Editing a minibinder against MinC

The target is the probable septum site-determining protein MinC from a Syntrophomonadaceae bacterium.

Target sequence: MFIEVKDYKSFTELQTAITDQLINSDNYSLGTPVYLDIGRNYMTNKQKRQIEDVLLDHGLHLKEIISRSMISQNLQEEKPLIEDMPRYESTSLICRNLRSGQKVFSYGNIVVLGDVNPGAEIIAVGNILIMGSLRGMAHAGARGDDKALIAAYRLNPTQIRIAEHITRPPDGEQGVGVHPEVARIKAGKVIIEKLKI

Starting binder: DFFDKLLKQLDGDFKNYLLDLKGGSKELIKFIRKFKDQIFEAIDNNDELSEEEKKEDKKFYKFMTDVIIKEIRFQQ

Computed backbone of the complex, before any changes:
Amino acid sequence: MFIEVKDYKSFTELQTAITDQLINSDNYSLGTPVYLDIGRNYMTNKQKRQIEDVLLDHGLHLKEIISRSMISQNLQEEKPLIEDMPRYESTSLICRNLRSGQKVFSYGNIVVLGDVNPGAEIIAVGNILIMGSLRGMAHAGARGDDKALIAAYRLNPTQIRIAEHITRPPDGEQGVGVHPEVARIKAGKVIIEKLKI
Amino acid sequence: DFFDKLLKQLDGDFKNYLLDLKGGSKELIKFIRKFKDQIFEAIDNNDELSEEEKKEDKKFYKFMTDVIIKEIRFQQ
């Protein structure tokens, strides 16, 4: 179950927004795990416990808090996300920046030692690792591997696709990332979050 | 610009083309380590970065190059 609250001014507003979304959602079972996306906000451990209590009052379990905040994310398990990526027998290494009109396909992983500029496209059956900025399109898990991931020094893409799941960043969020990020499937959605190292 | 300049300073055998990492090459691992060393030098020489930003950038590039080397070794 996904709950998204990105534009709140206080923690009380967040709690109210969560409750309102639960009241308006007729389609959940007791014990359903919840992924809470707070956008670029952050949350303290005390606030996390309070949200856990609110969700428990509705028969729900807080599974994870998702944040793109520049502030430290010591809210969840600190295991590196990349350790869980699926292994592939082939990796294509691209030793250049990719420019508009350029397309790269690999039957395995793709690693880019450079930037992927707008209008460039990268399609991998496996994972995609970018040492610079992703500003173009990337498609990981292109044959249906929904455990594939995309990681970059900066994730500012025009589009990300993992397996069959697509996301586009909302207009106005481009250029706001100032930390490494990873994209992966969580609860049937492509989720971008801080790359935990 | 940054990566174009960096890659010009490295061994030209790997620049501007797609490489397949099958068969696990000791030369490729050396290239990835050289790439990391050059990025670390570029980070150290970037006066627009704070010391904290330099530390965080080095942490990322060390982590990512370690992942790449692990994948190269797995494919052997």

Every structure and binding outcome here is computed rather than measured.

Design 1. Introduced into the starting binder, K8E/D11Q/V67F is predicted to improve binding. In binder helix 3, Val67 rests against target Ile82, whereas Phe67 reaches target Met85, Val111 and Leu129. In helix 1, position 8 stays free and Gln11 grazes target Cys95. The ring plausibly fills a hydrophobic patch better, though no edit is isolated. All three carry forward as the reference.

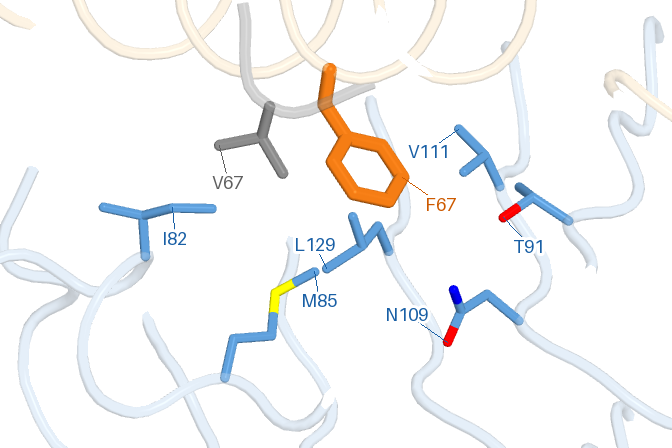
V67F near target Ile82, Met85, Val111 and Leu129, with the old side chain gray, the new one orange and target residues blue. Here and below, any dashes link polar atoms that lie close in one sampled model; the text goes by what most predictions agree on, which may be fewer bonds.

Design 2. The predicted effect of K22M/K70R is strongly unfavorable. The binder's loop residue 22 loses its light touch on target Glu89. In helix 3, Lys70 is free, but Arg70 meets target Ile82 and Arg87. The neighboring positive charges may repel, and the binder moves.

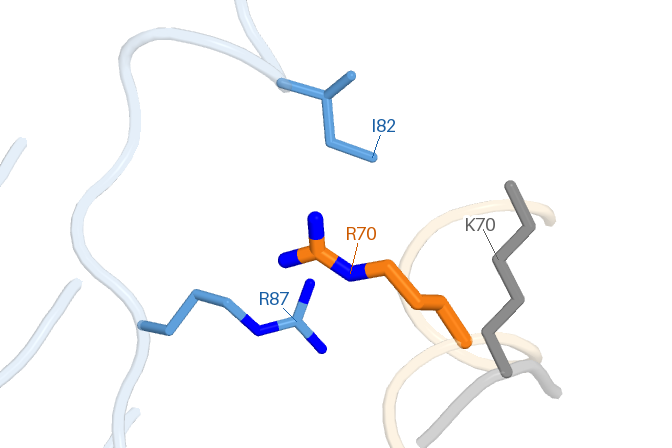
K70R beside target Ile82 and Arg87.

Design 3. With K30E/E56I/M64V, predicted affinity falls relative to the reference. In binder helix 3, Met64 lies across target Leu129, Ile130 and Met131, while the shorter, branched valine reaches only Met131. Ile56 finds a new contact with target Pro180, and position 30 in helix 2 stays unengaged. The binder resettles, and the poorer fit at 64 may outweigh the gain.

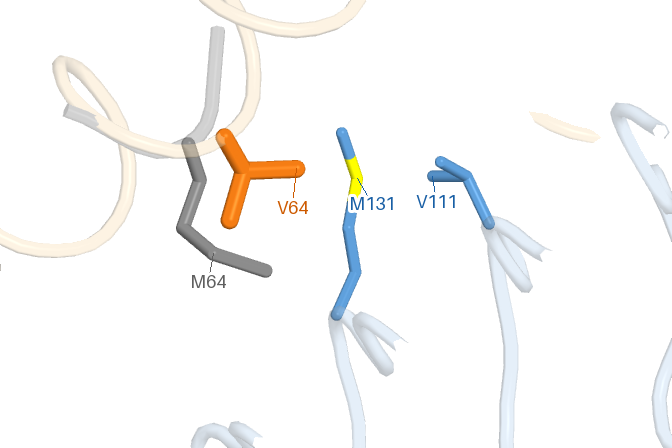
M64V near target Val111 and Met131, with the old binder overlaid on the new pose.

Design 4. The K22M/Y61V/M64V variant shows reduced binding in the prediction. Tyr61 in binder helix 3 hydrogen-bonds to the backbone of target Met131 and leans on target Tyr153. Valine, lacking both hydroxyl and ring, does neither. Both new valines touch only Met131, binder Met22 has no partner, and the binder shifts, probably because helix 3 is less well anchored.

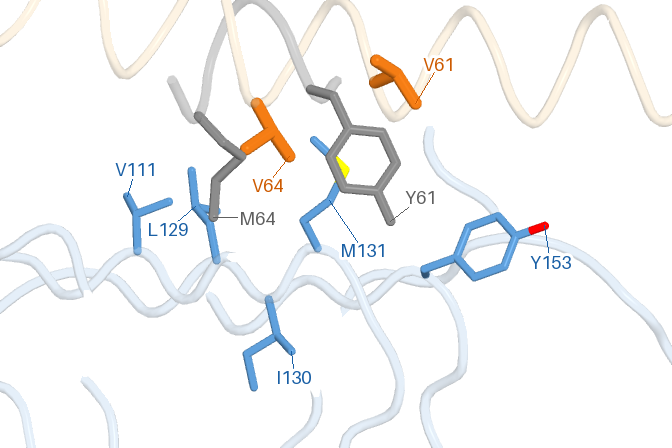
M64V and Y61V with target Leu129, Ile130, Met131 and Tyr153.

Design 5. For F3M/K22M, the computed verdict is strongly destabilizing for binding. In binder helix 1, Phe3 covers target Gly114, Asp115, Met131 and Gly132, while Met3 goes to target Tyr153. Met22 again makes no contact. In the altered pose, binder Asp4 loses its hydrogen bond to target Asn97 and approaches Asp115, so repulsion between acids may contribute.

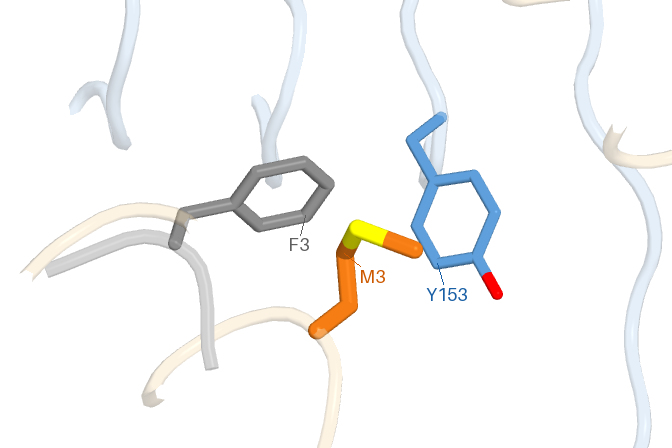
F3M beside target Tyr153, with the old binder overlaid on the new pose.

Design 6. Under D4Y/D20T/I32L, modelled binding is far worse. Binder position 4 trades its hydrogen bond to target Asn97 for a glancing contact with Asp115. Position 20 in the binder's strand loses light contact with target Ser90 and Thr91, as does position 32 in helix 2 with target Leu93 and Leu113. The binder moves and its Phe3 loses packing, perhaps because tyrosine is too bulky next door.

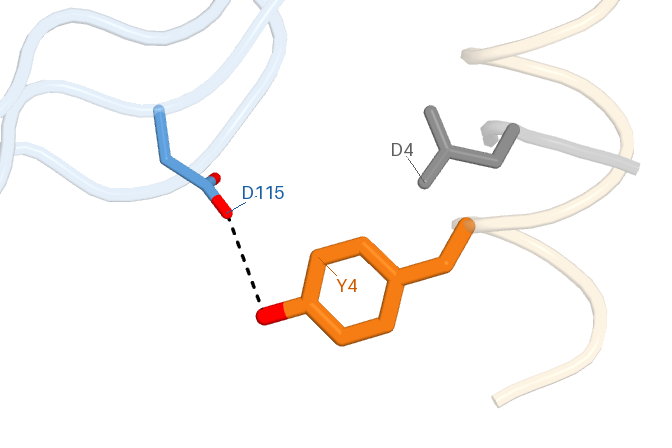
D4Y beside target Asp115, with the old binder overlaid on the new pose.

Design 7. Introduced into the reference, F60R/E71D is predicted to impair binding severely. In binder helix 3, Phe60 nestles among target Met131, Ala152, Tyr153, Pro180, Leu195 and Ile197, and Glu71 hydrogen-bonds to target Thr91. The variant cannot be placed reliably, so its contacts are unknown. A charge in that largely nonpolar pocket is a likely cost, and the shorter aspartate may miss Thr91.

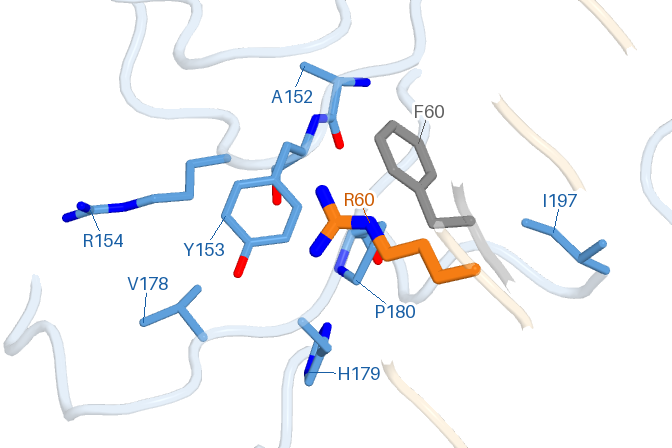
F60R overlaid on the earlier pose, near target Ala152, Tyr153, Pro180 and Ile197.

Design 8. The computed effect of F3S/Q11D/M64F on binding is very unfavorable. Binder Ser3 hydrogen-bonds to target Asp115 but lacks the ring's contacts with Met131 and Gly132, and binder Asp11 loses touch with target Cys95. Phe64 keeps methionine's partners and adds target Val111 and Leu113. Added contact is not enough here, and the rigid ring or the losses in helix 1 could be responsible.

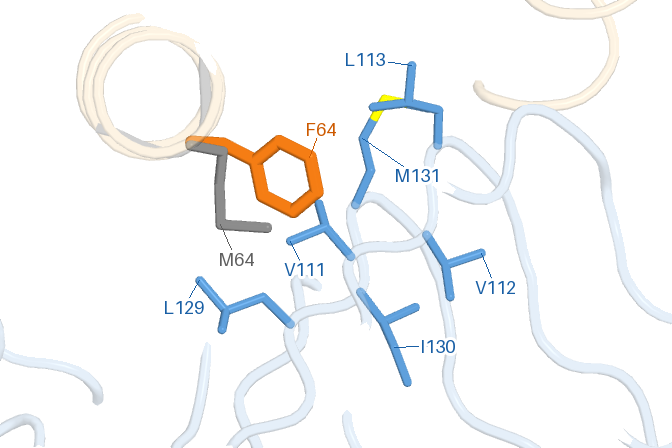
M64F among target Val111, Leu113, Leu129, Ile130 and Met131.

Design 9. With Q9K/M64V, expected affinity drops below the reference. Binder position 9 in helix 1 contacts the target in neither form, while Val64 again gives up target Leu129 and Ile130. The binder repositions, bringing its Asp4 near target Asp115. Losing methionine's reach is the likelier cause.

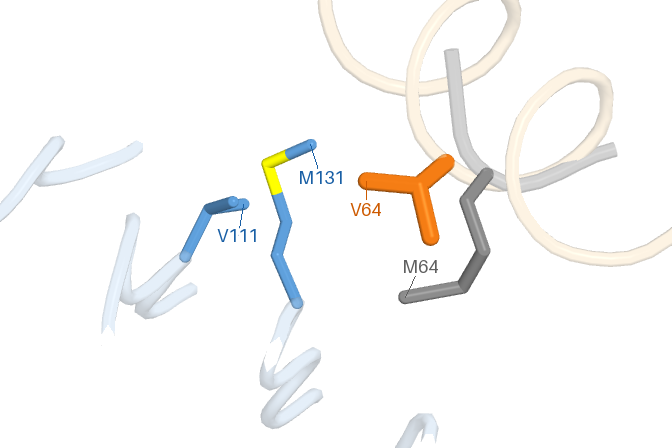
M64V beside target Val111 and Met131, with the old binder overlaid on the new pose.

Design 10. The F3M/D4S variant shows improved predicted binding. Binder Met3 leaves the phenylalanine's site for target Tyr153, and Ser4 hydrogen-bonds to target Asp115, replacing the aspartate's bond to Asn97. Binder Leu7 moves from target Cys95 to Met131, and binder Gln11 gains a backbone hydrogen bond to target Arg96. Comparison with design 5 suggests that Met3 works when a small, neutral residue faces Asp115, although that design also carries K22M. Both edits join the reference.

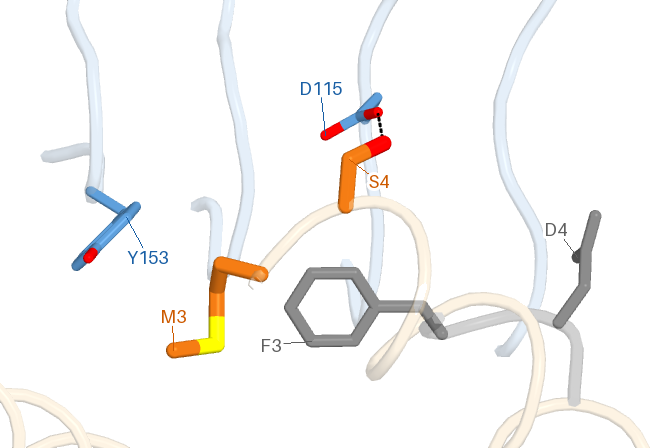
F3M and D4S with target Asp115 and Tyr153, the old binder overlaid on the new pose.

Design 11. For L28Q/F40L, the predicted verdict is strongly destabilizing for binding. Neither helix 2 position holds the target in the reference. Gln28 now hydrogen-bonds to the backbone of target Thr91 and touches Leu93, while binder Leu40 stays free. Binder Gln11 and Phe14 lose their backbone bonds to target Arg96. The original hydrophobic residues may support the binder's own fold.

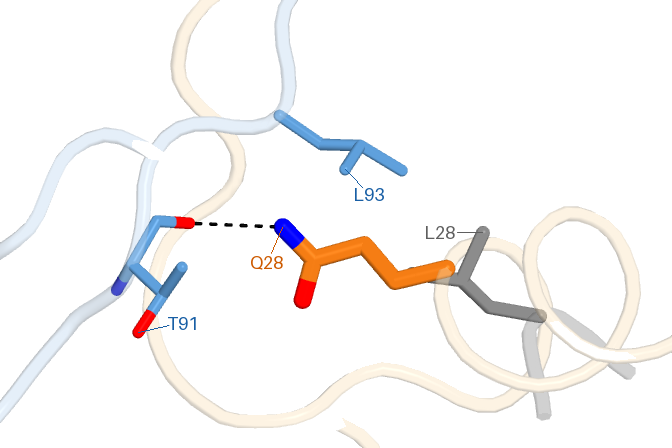
L28Q near target Thr91 and Leu93, with the old binder overlaid on the new pose.

Design 12. Under K22M/E53Q, computed binding is worse. Neither the loop position nor the helix 3 position contacts the target steadily, before or after. Backbone bonds from binder Gln11 and Phe14 to target Arg96 disappear, as does that from binder Tyr17 to target Cys95. Contacts at the edited sites do not explain this.

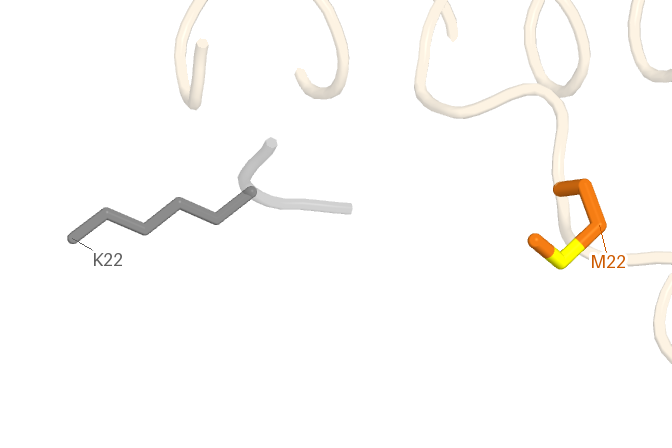
K22M, with the old binder overlaid on the new pose and no target residue near enough to draw.

Design 13. Introduced into the reference, L18F/Y61W/M64I is predicted to weaken binding greatly. In the binder's strand, position 18 loses light contact with target Ser92, Leu93 and Ile94. Trp61 still touches target Met131 but forfeits the hydrogen bond and the Tyr153 contact, and Ile64 misses target Ile130. The binder shifts, suggesting that hydrophobic character alone cannot substitute for shape.

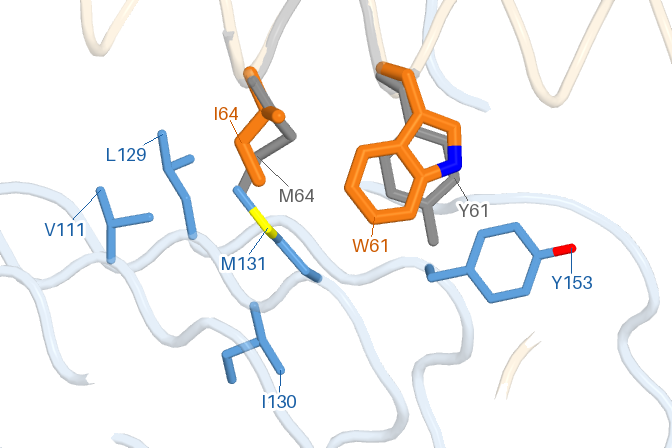
M64I and Y61W near target Ile130, Met131 and Tyr153, with the old binder overlaid on the new pose.

Design 14. The modelled effect of F14L/D20T on binding is unfavorable. The binder's loop residue Phe14 touches target Cys95 and Leu113 and makes a backbone bond to Arg96, but leucine retains only Cys95. Thr20 loses touch with target Ser90 and Thr91. Binder Gln11 and Tyr17 also lose backbone bonds, so the ring may help seat this loop.

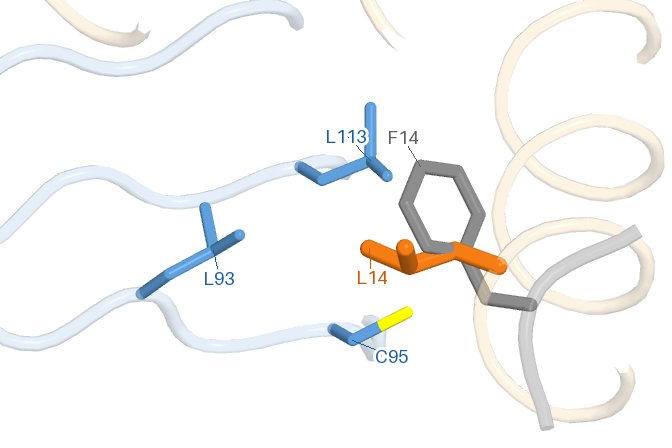
F14L near target Leu93, Cys95 and Leu113, with the old binder overlaid on the new pose.

Design 15. With K22M/I32V/K62R, predicted affinity falls far below the reference. Binder position 32 loses a faint contact with target Leu93, while position 22 and position 62 in helix 3 remain unengaged. The binder moves and loses backbone bonds to target Cys95 and Arg96. The small local changes do not account for so large a drop.

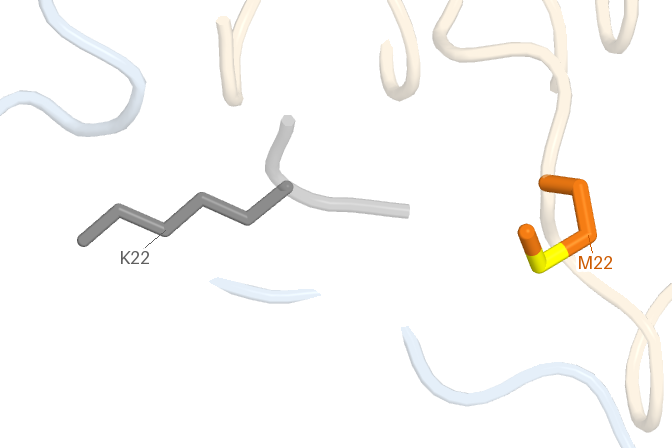
K22M, with the old binder overlaid on the new pose and no target residue within drawing range.

Design 16. The Y17K/F60Y/K70E variant shows reduced computed binding. In the binder's loop, Lys17 loses the tyrosine's backbone pairing with target Cys95 and its contact with Arg96, whose charge may repel lysine. Tyr60 gains hydrogen bonds to the backbone of target Ile130, Ala151 and Ala152 but gives up Met131 and Ile197. Glu70 newly brushes target Arg87. Binder Leu19 also loses its pairing with target Leu93, and the new bonds apparently do not compensate.

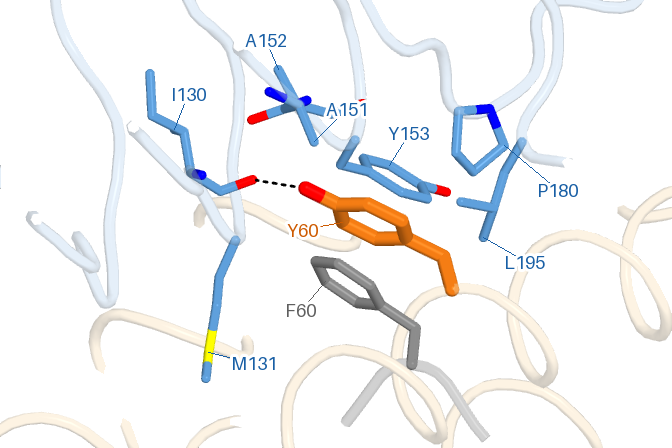
F60Y among target Ile130, Ala151, Ala152, Tyr153 and Pro180.

The best overall is design 10, carrying F3M/D4S/K8E/D11Q/V67F. It is predicted to bind far better than the starting binder, with a confidently modelled interface.

Final binder: DFMSKLLEQLQGDFKNYLLDLKGGSKELIKFIRKFKDQIFEAIDNNDELSEEEKKEDKKFYKFMTDFIIKEIRFQQ

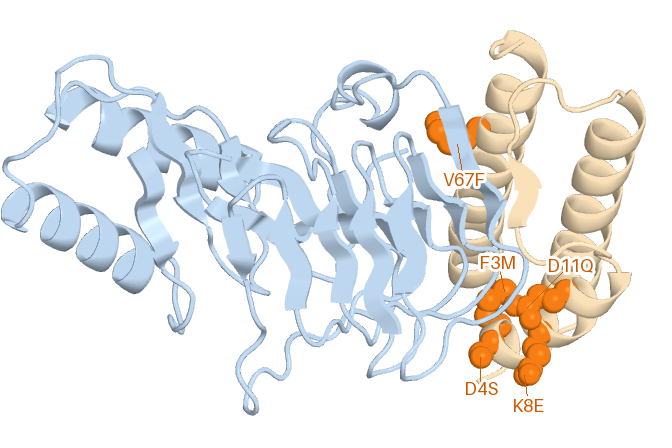
The final complex, with the target pale blue, the binder pale orange and side chains that differ from the start as orange spheres.

The predictions favor a hydrophobic face on binder helix 3. That means phenylalanine at 60 in the pocket around target Pro180, tyrosine at 61 bonding to the backbone of target Met131, flexible methionine at 64, and phenylalanine at 67 against target Met85, Val111 and Leu129. They also favor backbone pairing of binder Tyr17, Leu19 and Leu21 with target Cys95, Leu93 and Thr91, supported by binder Gln11 and Phe14 at target Arg96. In helix 1, they favor methionine at 3 together with a small, neutral hydrogen-bonding residue at 4, facing target Asp115.

Since every design combines edits, advice on single positions is inferred. The predictions disfavor like charges near target Asp115 or Arg87, a charge at binder position 60, and branched or aromatic replacements at 64. Positions with little direct contact also call for care, as every design with K22M or a hydrophobic residue replaced in helix 2 is predicted to bind worse.